How a small helical binder covers the F52–L60 and M72–P82 surface of a DUF4145 protein, one round of substitutions at a time

The surface in question is a mostly greasy patch on a DUF4145 domain-containing protein from Hyphomicrobiales. One side is built from target residues F52, L55 and L60, the other from M72, L76, V77, L79 and A80, with the chain running on into L81 and P82. Charge sits around it: E75 within the patch, R57 and R93 nearby. Nothing here was measured in a lab; the structures and the binding effects alike are computational predictions.

Target sequence: MSDLFGDEMNWLDDTPSADPAIQVEYKAALGGFLVQFNALENMLADILEMSFRSLKRRDLYRGNEPFEKRLMTLELVGLALPRMHTPNFPELRSLADERNKLAYGHFDQNPYSGEYRVISRGGVARELSAAQIRALEDRALVAWNDVRSCLAFHWFDPDGSMLRRDE

The binder is a 71-residue minibinder. Its first two helices do the modelled contacting, and the third faces away from the target. In the starting design, binder V4, I5, I8 and F12 on helix 1 and F25, F29, I33 and L36 on helix 2 supply the grease, while binder R32 pairs with target E75 and binder E41 with target R93.

Starting binder sequence: MIEVIKAILEAFPEKTGSVEDFLEFLRKFERRIDELAESGEMSDETYEELLEFLQDVEDQFERRMRRREEQ

Predicted complex (target, then binder):
Amino acid sequence: MSDLFGDEMNWLDDTPSADPAIQVEYKAALGGFLVQFNALENMLADILEMSFRSLKRRDLYRGNEPFEKRLMTLELVGLALPRMHTPNFPELRSLADERNKLAYGHFDQNPYSGEYRVISRGGVARELSAAQIRALEDRALVAWNDVRSCLAFHWFDPDGSMLRRDE
Amino acid sequence: MIEVIKAILEAFPEKTGSVEDFLEFLRKFERRIDELAESGEMSDETYEELLEFLQDVEDQFERRMRRREEQ
């Protein structure tokens, strides 16, 4: 009887040992990236709306299109706006791909080390640490600043004041 | 998306007022849709529809410019 209970306790001694703080950090990193990517989405939506205003066709602005379609629309509409600086569209598309992998991927955490990996819909497994997700957030912040700079050159003077005189 | 792009292309000549600016825009626009189609970002169906529409817009613009010159 005691040997049976002792054996059960010995199996419980072999329980997962991953530091619970790893999961907390991972969730925080993921939230940080998704929030920063959302800020990027909002900035692009603002630029697109202002682009249609500049063309006197704000009636054509659609606030509910997928991000990827917004990018294509902005890339083409921006050709009609000679003062608009060109955002880094390849980087923006790359960041959207990373966001989609995290949104649709399967997360797997090693119960002993605490390390995470993401398995994409194509079956490719990738180790992805909280630090690597924070690097994605940093890339999204840089992209946000790039887009904001493009907006500033089109709508503001170098000191940040508004230059729009007639919409 | 296609309807939005079509509407912008139809409105462009009135907003710029310059033949040279419009022709430069058309060249840039065609180059960019070629690139998007080549990269796979734009479907072949969308690409072909835009090319056909672009030709129609160019033809309409040239007819409008001829009428202005005859006045």

Each design below is built on the parent sequence, meaning the best one so far, and compared with it.

The first design carries M1->R/L36->Y/E41->L. Honestly, this mutant looks like a wash in the predictions, so the parent sequence stays. Y36, on helix 2, keeps L36's contacts with target M72 and L76 and adds a hydrogen bond to target E75. At the edges, R1 loses M1's contacts with M72 and T73, and L41 gives up the salt bridge to R93 for contact with E68. Possibly the gain in the middle and the lost charge pairing cancel out.

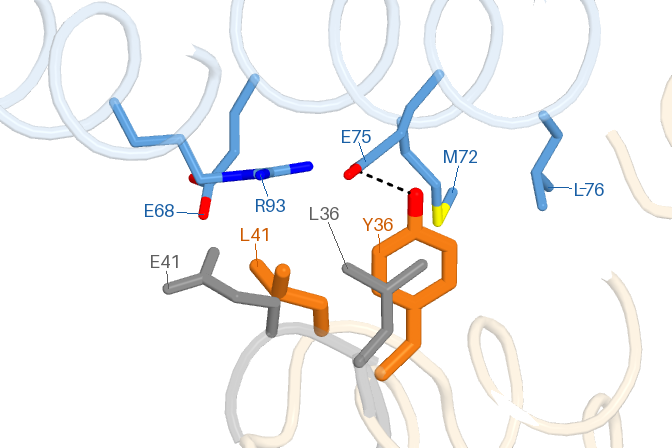
Close-up of L36->Y and E41->L, with the old side chains gray, the new ones orange and target residues E68, M72, E75, L76 and R93 blue. Only one of the repeated predictions is pictured each time, with dashes for its possible hydrogen bonds; the text follows the consensus of the predictions, so the two can differ.

Next is F12->A/K15->N/L36->Y. Model output for this one: improved binding to the target, so all three substitutions carry forward. Y36 again touches target M72 and L76 and hydrogen-bonds to E75. On helix 1, A12 has only a faint contact with A80 where F12 sat firmly, while N15 now reaches L81. Y36 suits a spot that is greasy with an acid beside it, which may be part of the gain, but the three changes can't be separated.

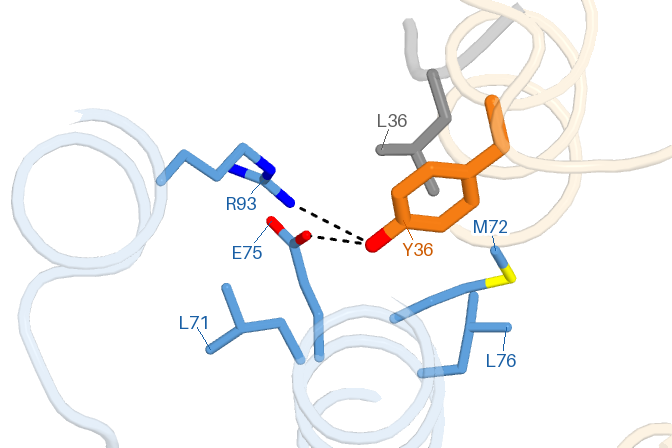
Close-up of L36->Y, with target residues L71, M72, E75, L76 and R93.

Then F25->M/F29->M/F53->N. It seems that this variant is predicted to bind the target far less strongly than the running best, and the parent sequence stays. The two helix 2 phenylalanines had covered target L76, L79 and A80; the methionines both reach only L79. Binder A7 also loses L60, and I8 trades F52 for A80. F53 is on helix 3, away from the target. Losing two flat aromatic rings from a greasy surface is a plausible cause.

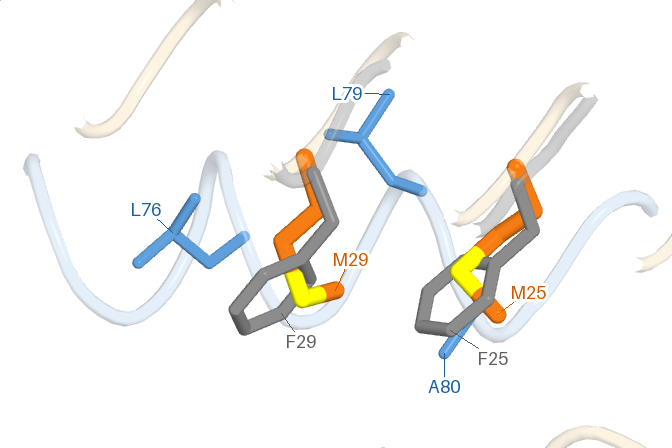
Close-up of F25->M and F29->M, with target residues L76, L79 and A80.

The next design has K28->L/F29->W/Y36->F, all on helix 2. With these, the modelled hold of the binder on the target loosens badly, and the parent sequence stays. Before the change, K28 lies on target L79, F29 on L76 and L79, and Y36 on M72 and L76 with its hydrogen bond to E75. The model gives no trustworthy placement for the variant, so there are no new contacts to read. F36 can't make the tyrosine's side-chain hydrogen bond, which may contribute.

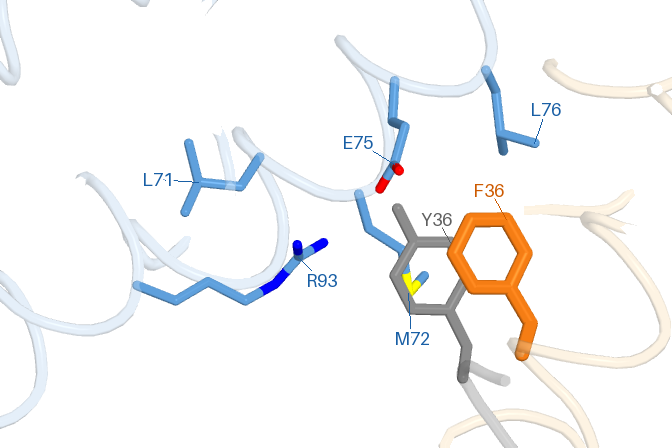
Close-up of Y36->F, with target residues L71, M72, E75, L76 and R93.

Now V4->I/F29->Q/E41->Q. What this variant does to predicted binding, relative to the running best, is reduce it sharply; nothing carries forward. In the parent sequence V4 covers target F52 and L60, F29 covers L76 and L79, and E41 only grazes the surface. Again the variant's pose is too uncertain to interpret. The likeliest problem is Q29, a polar side chain where the target offers two leucines.

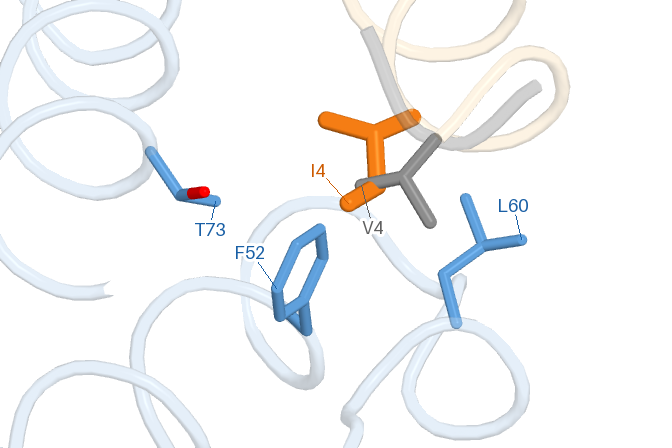
Close-up of V4->I, with target residues F52, L60 and T73.

Next, G17->N/F25->M/M42->L. Honestly, this mutant looks like a step backward in the modelling, though not a collapse, and the parent sequence stays. M25 hardly meets target L79 and loses A80, both of which F25 covered. L42, in the loop after helix 2, makes firmer contact with M72 than M42 did, while N17 touches nothing, like the glycine before it. Binder I8 also loses L76. The better contact at 42 apparently doesn't make up for the losses elsewhere.

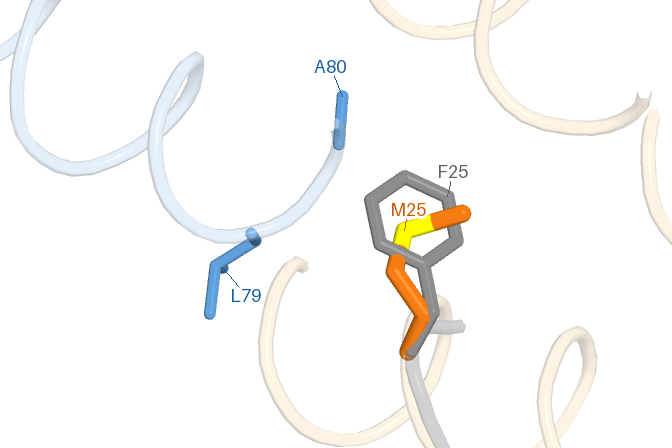
Close-up of F25->M, with target residues L79 and A80.

The next design brings V4->L/A7->G/F29->M. Model output for this one: improved binding to the target, so these three join the parent sequence. On helix 1, L4 keeps target F52 and swaps L60 for T73, while G7 has little left of A7's contact with L60. M29 holds both L76 and L79, as F29 did. Binder E10 now forms a salt bridge with R57 and N15 touches L55, though Y36 loses its hydrogen bond to E75. The new opposite-charge pair may help; which substitution deserves the credit is open.

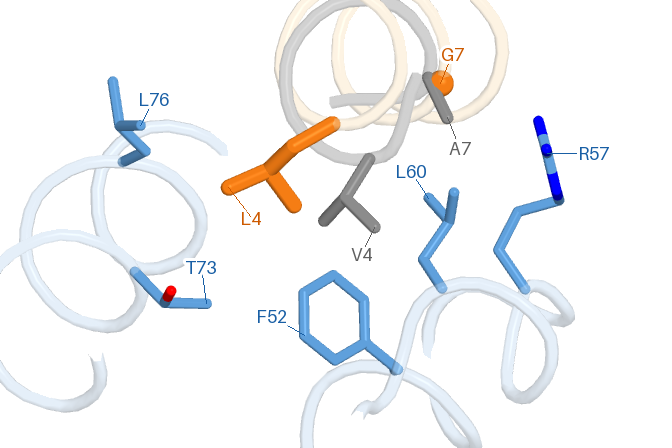
Close-up of V4->L and A7->G, with target residues F52, R57, L60, T73 and L76.

Then three small changes on helix 1, I5->L/E10->D/N15->D. It seems that this variant is predicted to bind the target far less strongly than the running best, so the parent sequence stays. There, I5 sits on target L76, E10 pairs with R57 and N15 rests on L55. The variant has no reliable modelled pose. One possibility is that D10, with the same charge but a shorter side chain, serves R57 less well.

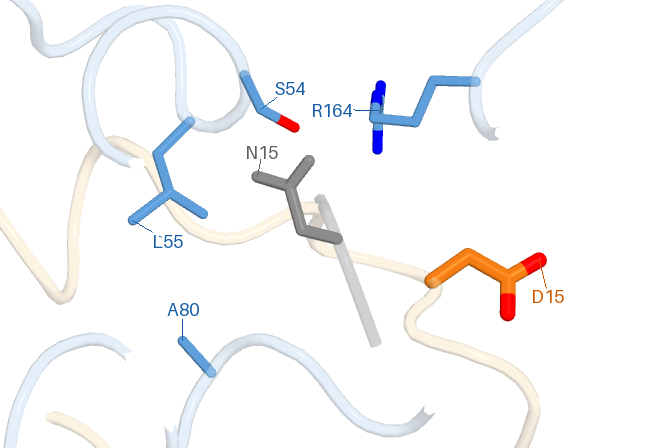
Close-up of N15->D, the variant laid onto the earlier design's pose, with target residues S54, L55, A80 and R164.

On to F22->V/F25->M/R32->V. With these, the predicted hold of the binder on the target loosens, and the parent sequence stays. V32 actually touches more than R32 did, meeting target M72 and E75 as well as L76. But M25 keeps L79 without A80, and binder I5, N15 and Y36 lose L76, L55 and L76 respectively. Residue 22 touches nothing either way. Binder E35 gains a salt bridge with R93 but also ends up near E75, a like charge that may cost something.

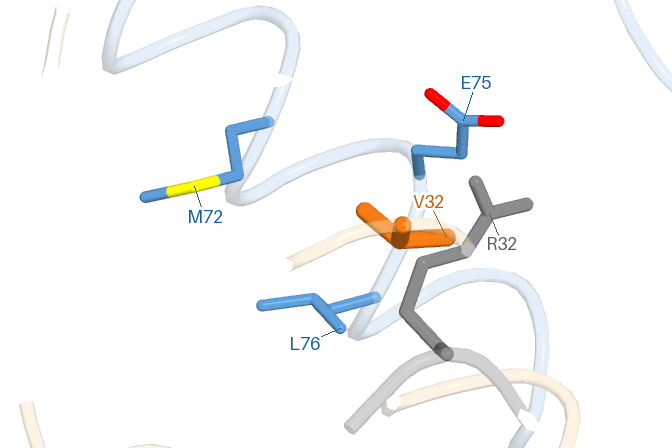
Close-up of R32->V, with target residues M72, E75 and L76.

Next comes L4->F/K28->A/Y36->G. What this variant does to predicted binding, relative to the running best, is reduce it sharply, and the parent sequence stays. L4 had covered target F52 and T73, K28 had covered L79, and Y36 had covered M72 and L76. No dependable pose comes out for the replacements. G36 has no side chain to cover anything with, which is the simplest suspect.

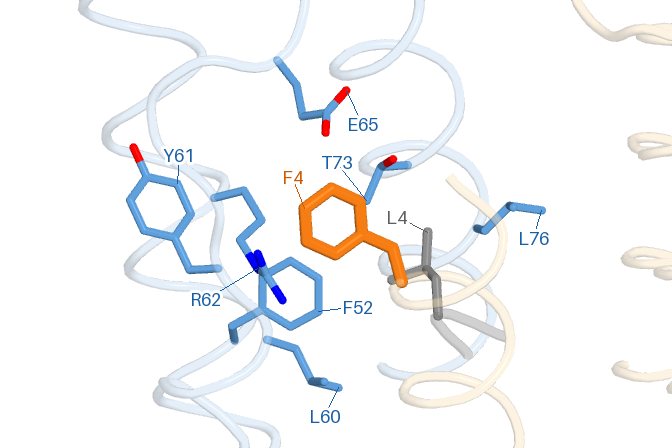
Close-up of L4->F, with target residues F52, L60, Y61, R62, E65, T73 and L76.

Now I8->V/F25->M/E41->P. Honestly, this mutant looks like a big step backward in the predictions; the parent sequence stays. V8 still reaches target L76 and V77, M25 keeps L79 but not A80, and P41 drops a contact with M72 that was faint anyway. Y36 even regains its hydrogen bond to E75. Smaller or thinner grease at 8 and 25 could weaken the packing, but the contacts alone don't account for so large a drop.

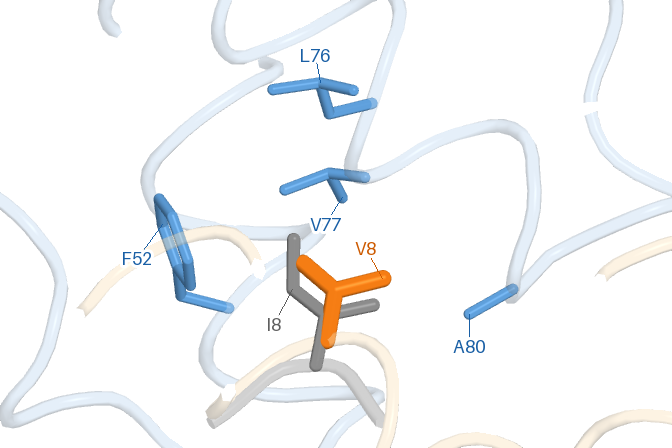
Close-up of I8->V, with target residues F52, L76, V77 and A80.

The next one is E3->K/M29->F/Y36->K. Model output for this one: badly impaired binding to the target, so the parent sequence stays. F29 covers target L76 and L79 just as M29 did, and K3 loses only a faint touch on L60. K36 keeps M72 and forms a salt bridge with E75, but it loses L76 and lies near R93, another positive charge. That repulsion may offset the new pairing, though several contacts gained elsewhere leave the size of the drop unexplained.

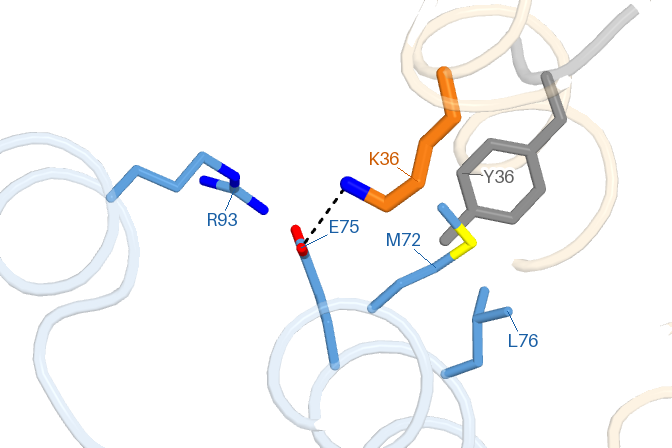
Close-up of Y36->K, with target residues M72, E75, L76 and R93.

Then L4->M/I5->M/M29->P. It seems that this variant is predicted to bind the target far less strongly than the running best, and the parent sequence stays. The parent side chains cover target F52 and T73 from position 4, L76 from 5, and L76 and L79 from 29. The model can't place the variant with any assurance. Proline in the middle of a helix usually disrupts it, so P29 is a reasonable suspect.

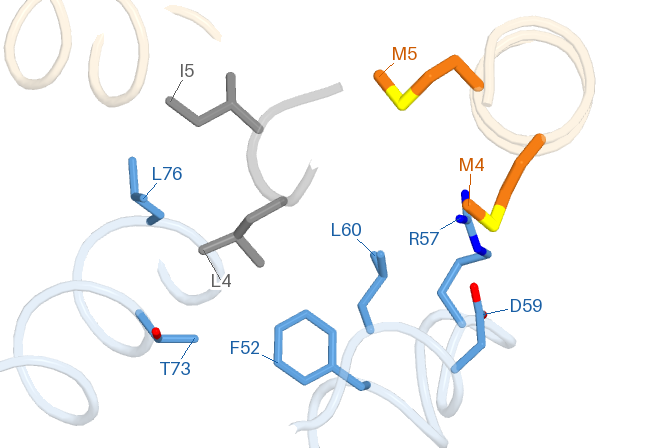
Close-up of L4->M and I5->M, the variant laid onto the earlier design's pose, with target residues F52, R57, D59, L60, T73 and L76.

Next, I8->V/Y36->F/E41->R. With these, the modelled hold of the binder on the target loosens a great deal, and the parent sequence stays. V8 now only grazes target L55, V77 and A80, where I8 sat firmly on L76 and V77. F36 keeps M72 and L76 and adds E75. R41 pairs with D97 but crowds R93, which is also positive. The weaker grip at 8 and that like-charge contact are both plausible costs.

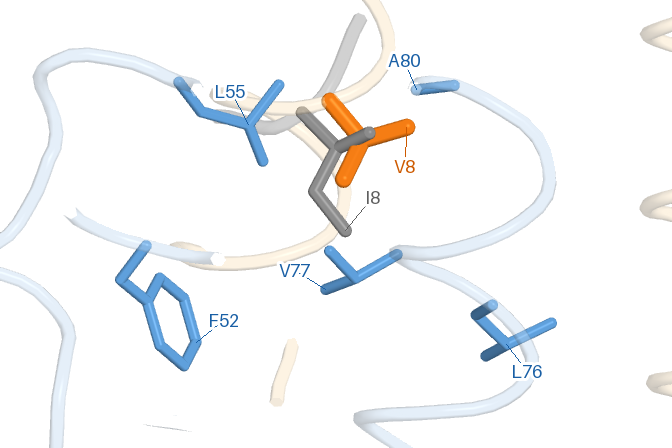
Close-up of I8->V, with target residues F52, L55, L76, V77 and A80.

Now A11->L/K28->E/Y36->F. What this variant does to predicted binding, relative to the running best, is reduce it sharply; the parent sequence stays. L11 covers target R57 as well as L55, E28 still touches L79, and F36 adds E75 to M72 and L76. Against that, binder N15 loses L55, R32 trades L76 for E75, and E35 sits near E75 with the same charge. That repulsion may hurt, but the contacts don't really explain the scale.

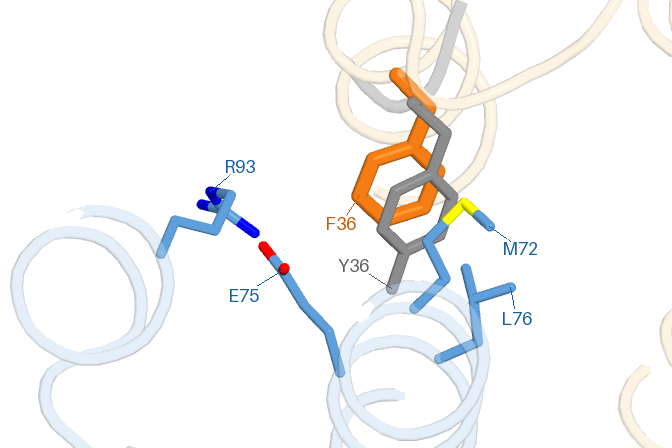
Close-up of Y36->F, the old binder laid onto the new pose, with target residues M72, E75, L76 and R93.

The next design has I5->V/M29->I/R32->A. Honestly, this mutant looks like a big step backward in the predictions, and the parent sequence stays. V5 and A32 both lose target L76, and I29 keeps L76 but gives up L79. Binder Y36 lets go of L76 too, and N15 of L55. All three new side chains are smaller or shorter, which fits a thinner cover over L76.

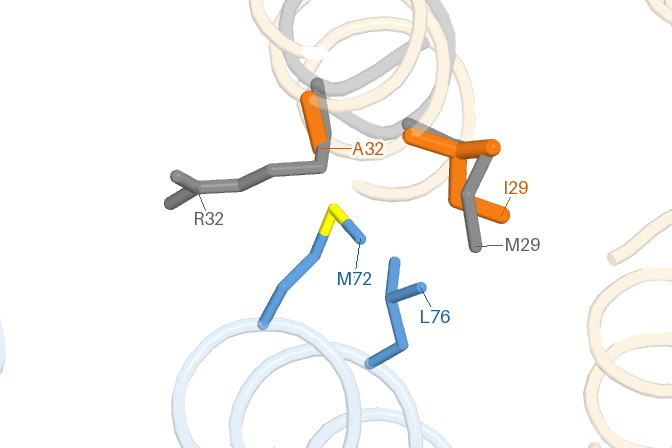
Close-up of M29->I and R32->A, the old binder laid onto the new pose, with target residues M72 and L76.

Then D21->F/E69->A/E70->A. Model output for this one: improved binding to the target, so all three carry forward. D21, at the start of helix 2, touched nothing; F21 covers target A80, L81 and P82. Positions 69 and 70, on helix 3, make no contact before or after. A greasy ring suits that greasy corner better than an acid does, so F21 is the likely source of the gain, though no design tests it alone.

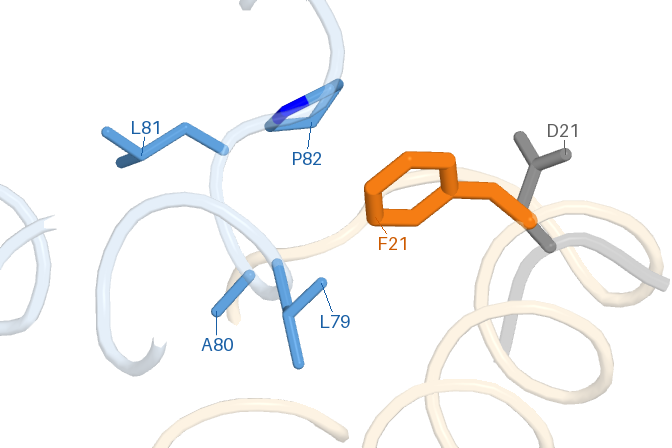
Close-up of D21->F, with target residues L79, A80, L81 and P82.

That last design is the overall best, and it is predicted to bind far better than the starting one.

Final binder sequence: MIELIKGILEAAPENTGSVEFFLEFLRKMERRIDEYAESGEMSDETYEELLEFLQDVEDQFERRMRRRAAQ

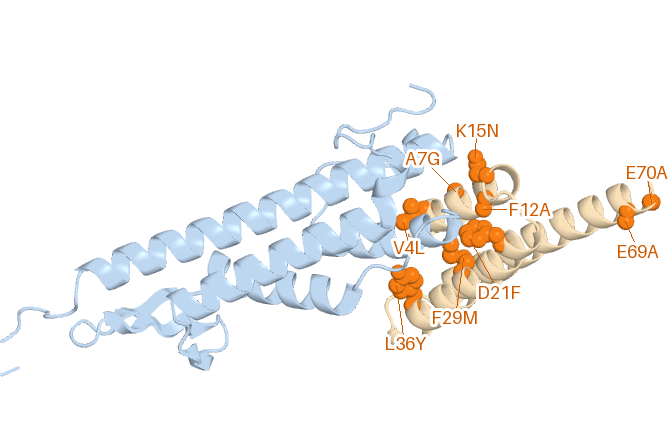
The whole final complex, target pale blue and binder pale orange, with the side chains that differ from the start shown as orange spheres.

So what does this target want from a binder? The predictions favor a continuous greasy cover over target L76, L79 and A80, supplied by binder I5, I8, F25 and M29. Every design that replaces I5 or I8, even with another greasy residue, is predicted to do worse, and so is every one with F25->M, though always alongside other changes. Position 29 is subtler: M does well in one combination and badly in another, F serves in the early parents, and W, Q, P and I appear only in designs that fall far behind.

At position 4, leucine over target F52 and T73 is the best seen. At 36, tyrosine is favored over target M72 and L76; F, G and K all come with large predicted losses. Its hydrogen bond to E75 comes and goes, so that bond can't be the whole story. Keep the long, positive K28 and R32 beside L79 and L76, and keep E10 where it can pair with R57. An aromatic at 21 looks worthwhile for A80, L81 and P82.

What to avoid: polar or helix-breaking residues at 29, shrinking side chains around L76, and like charges near E75 or R93. Position 41 teaches little, since its contacts are mostly faint. Since no substitution was tried on its own, treat all of this as leanings in the predictions, to be tested one change at a time.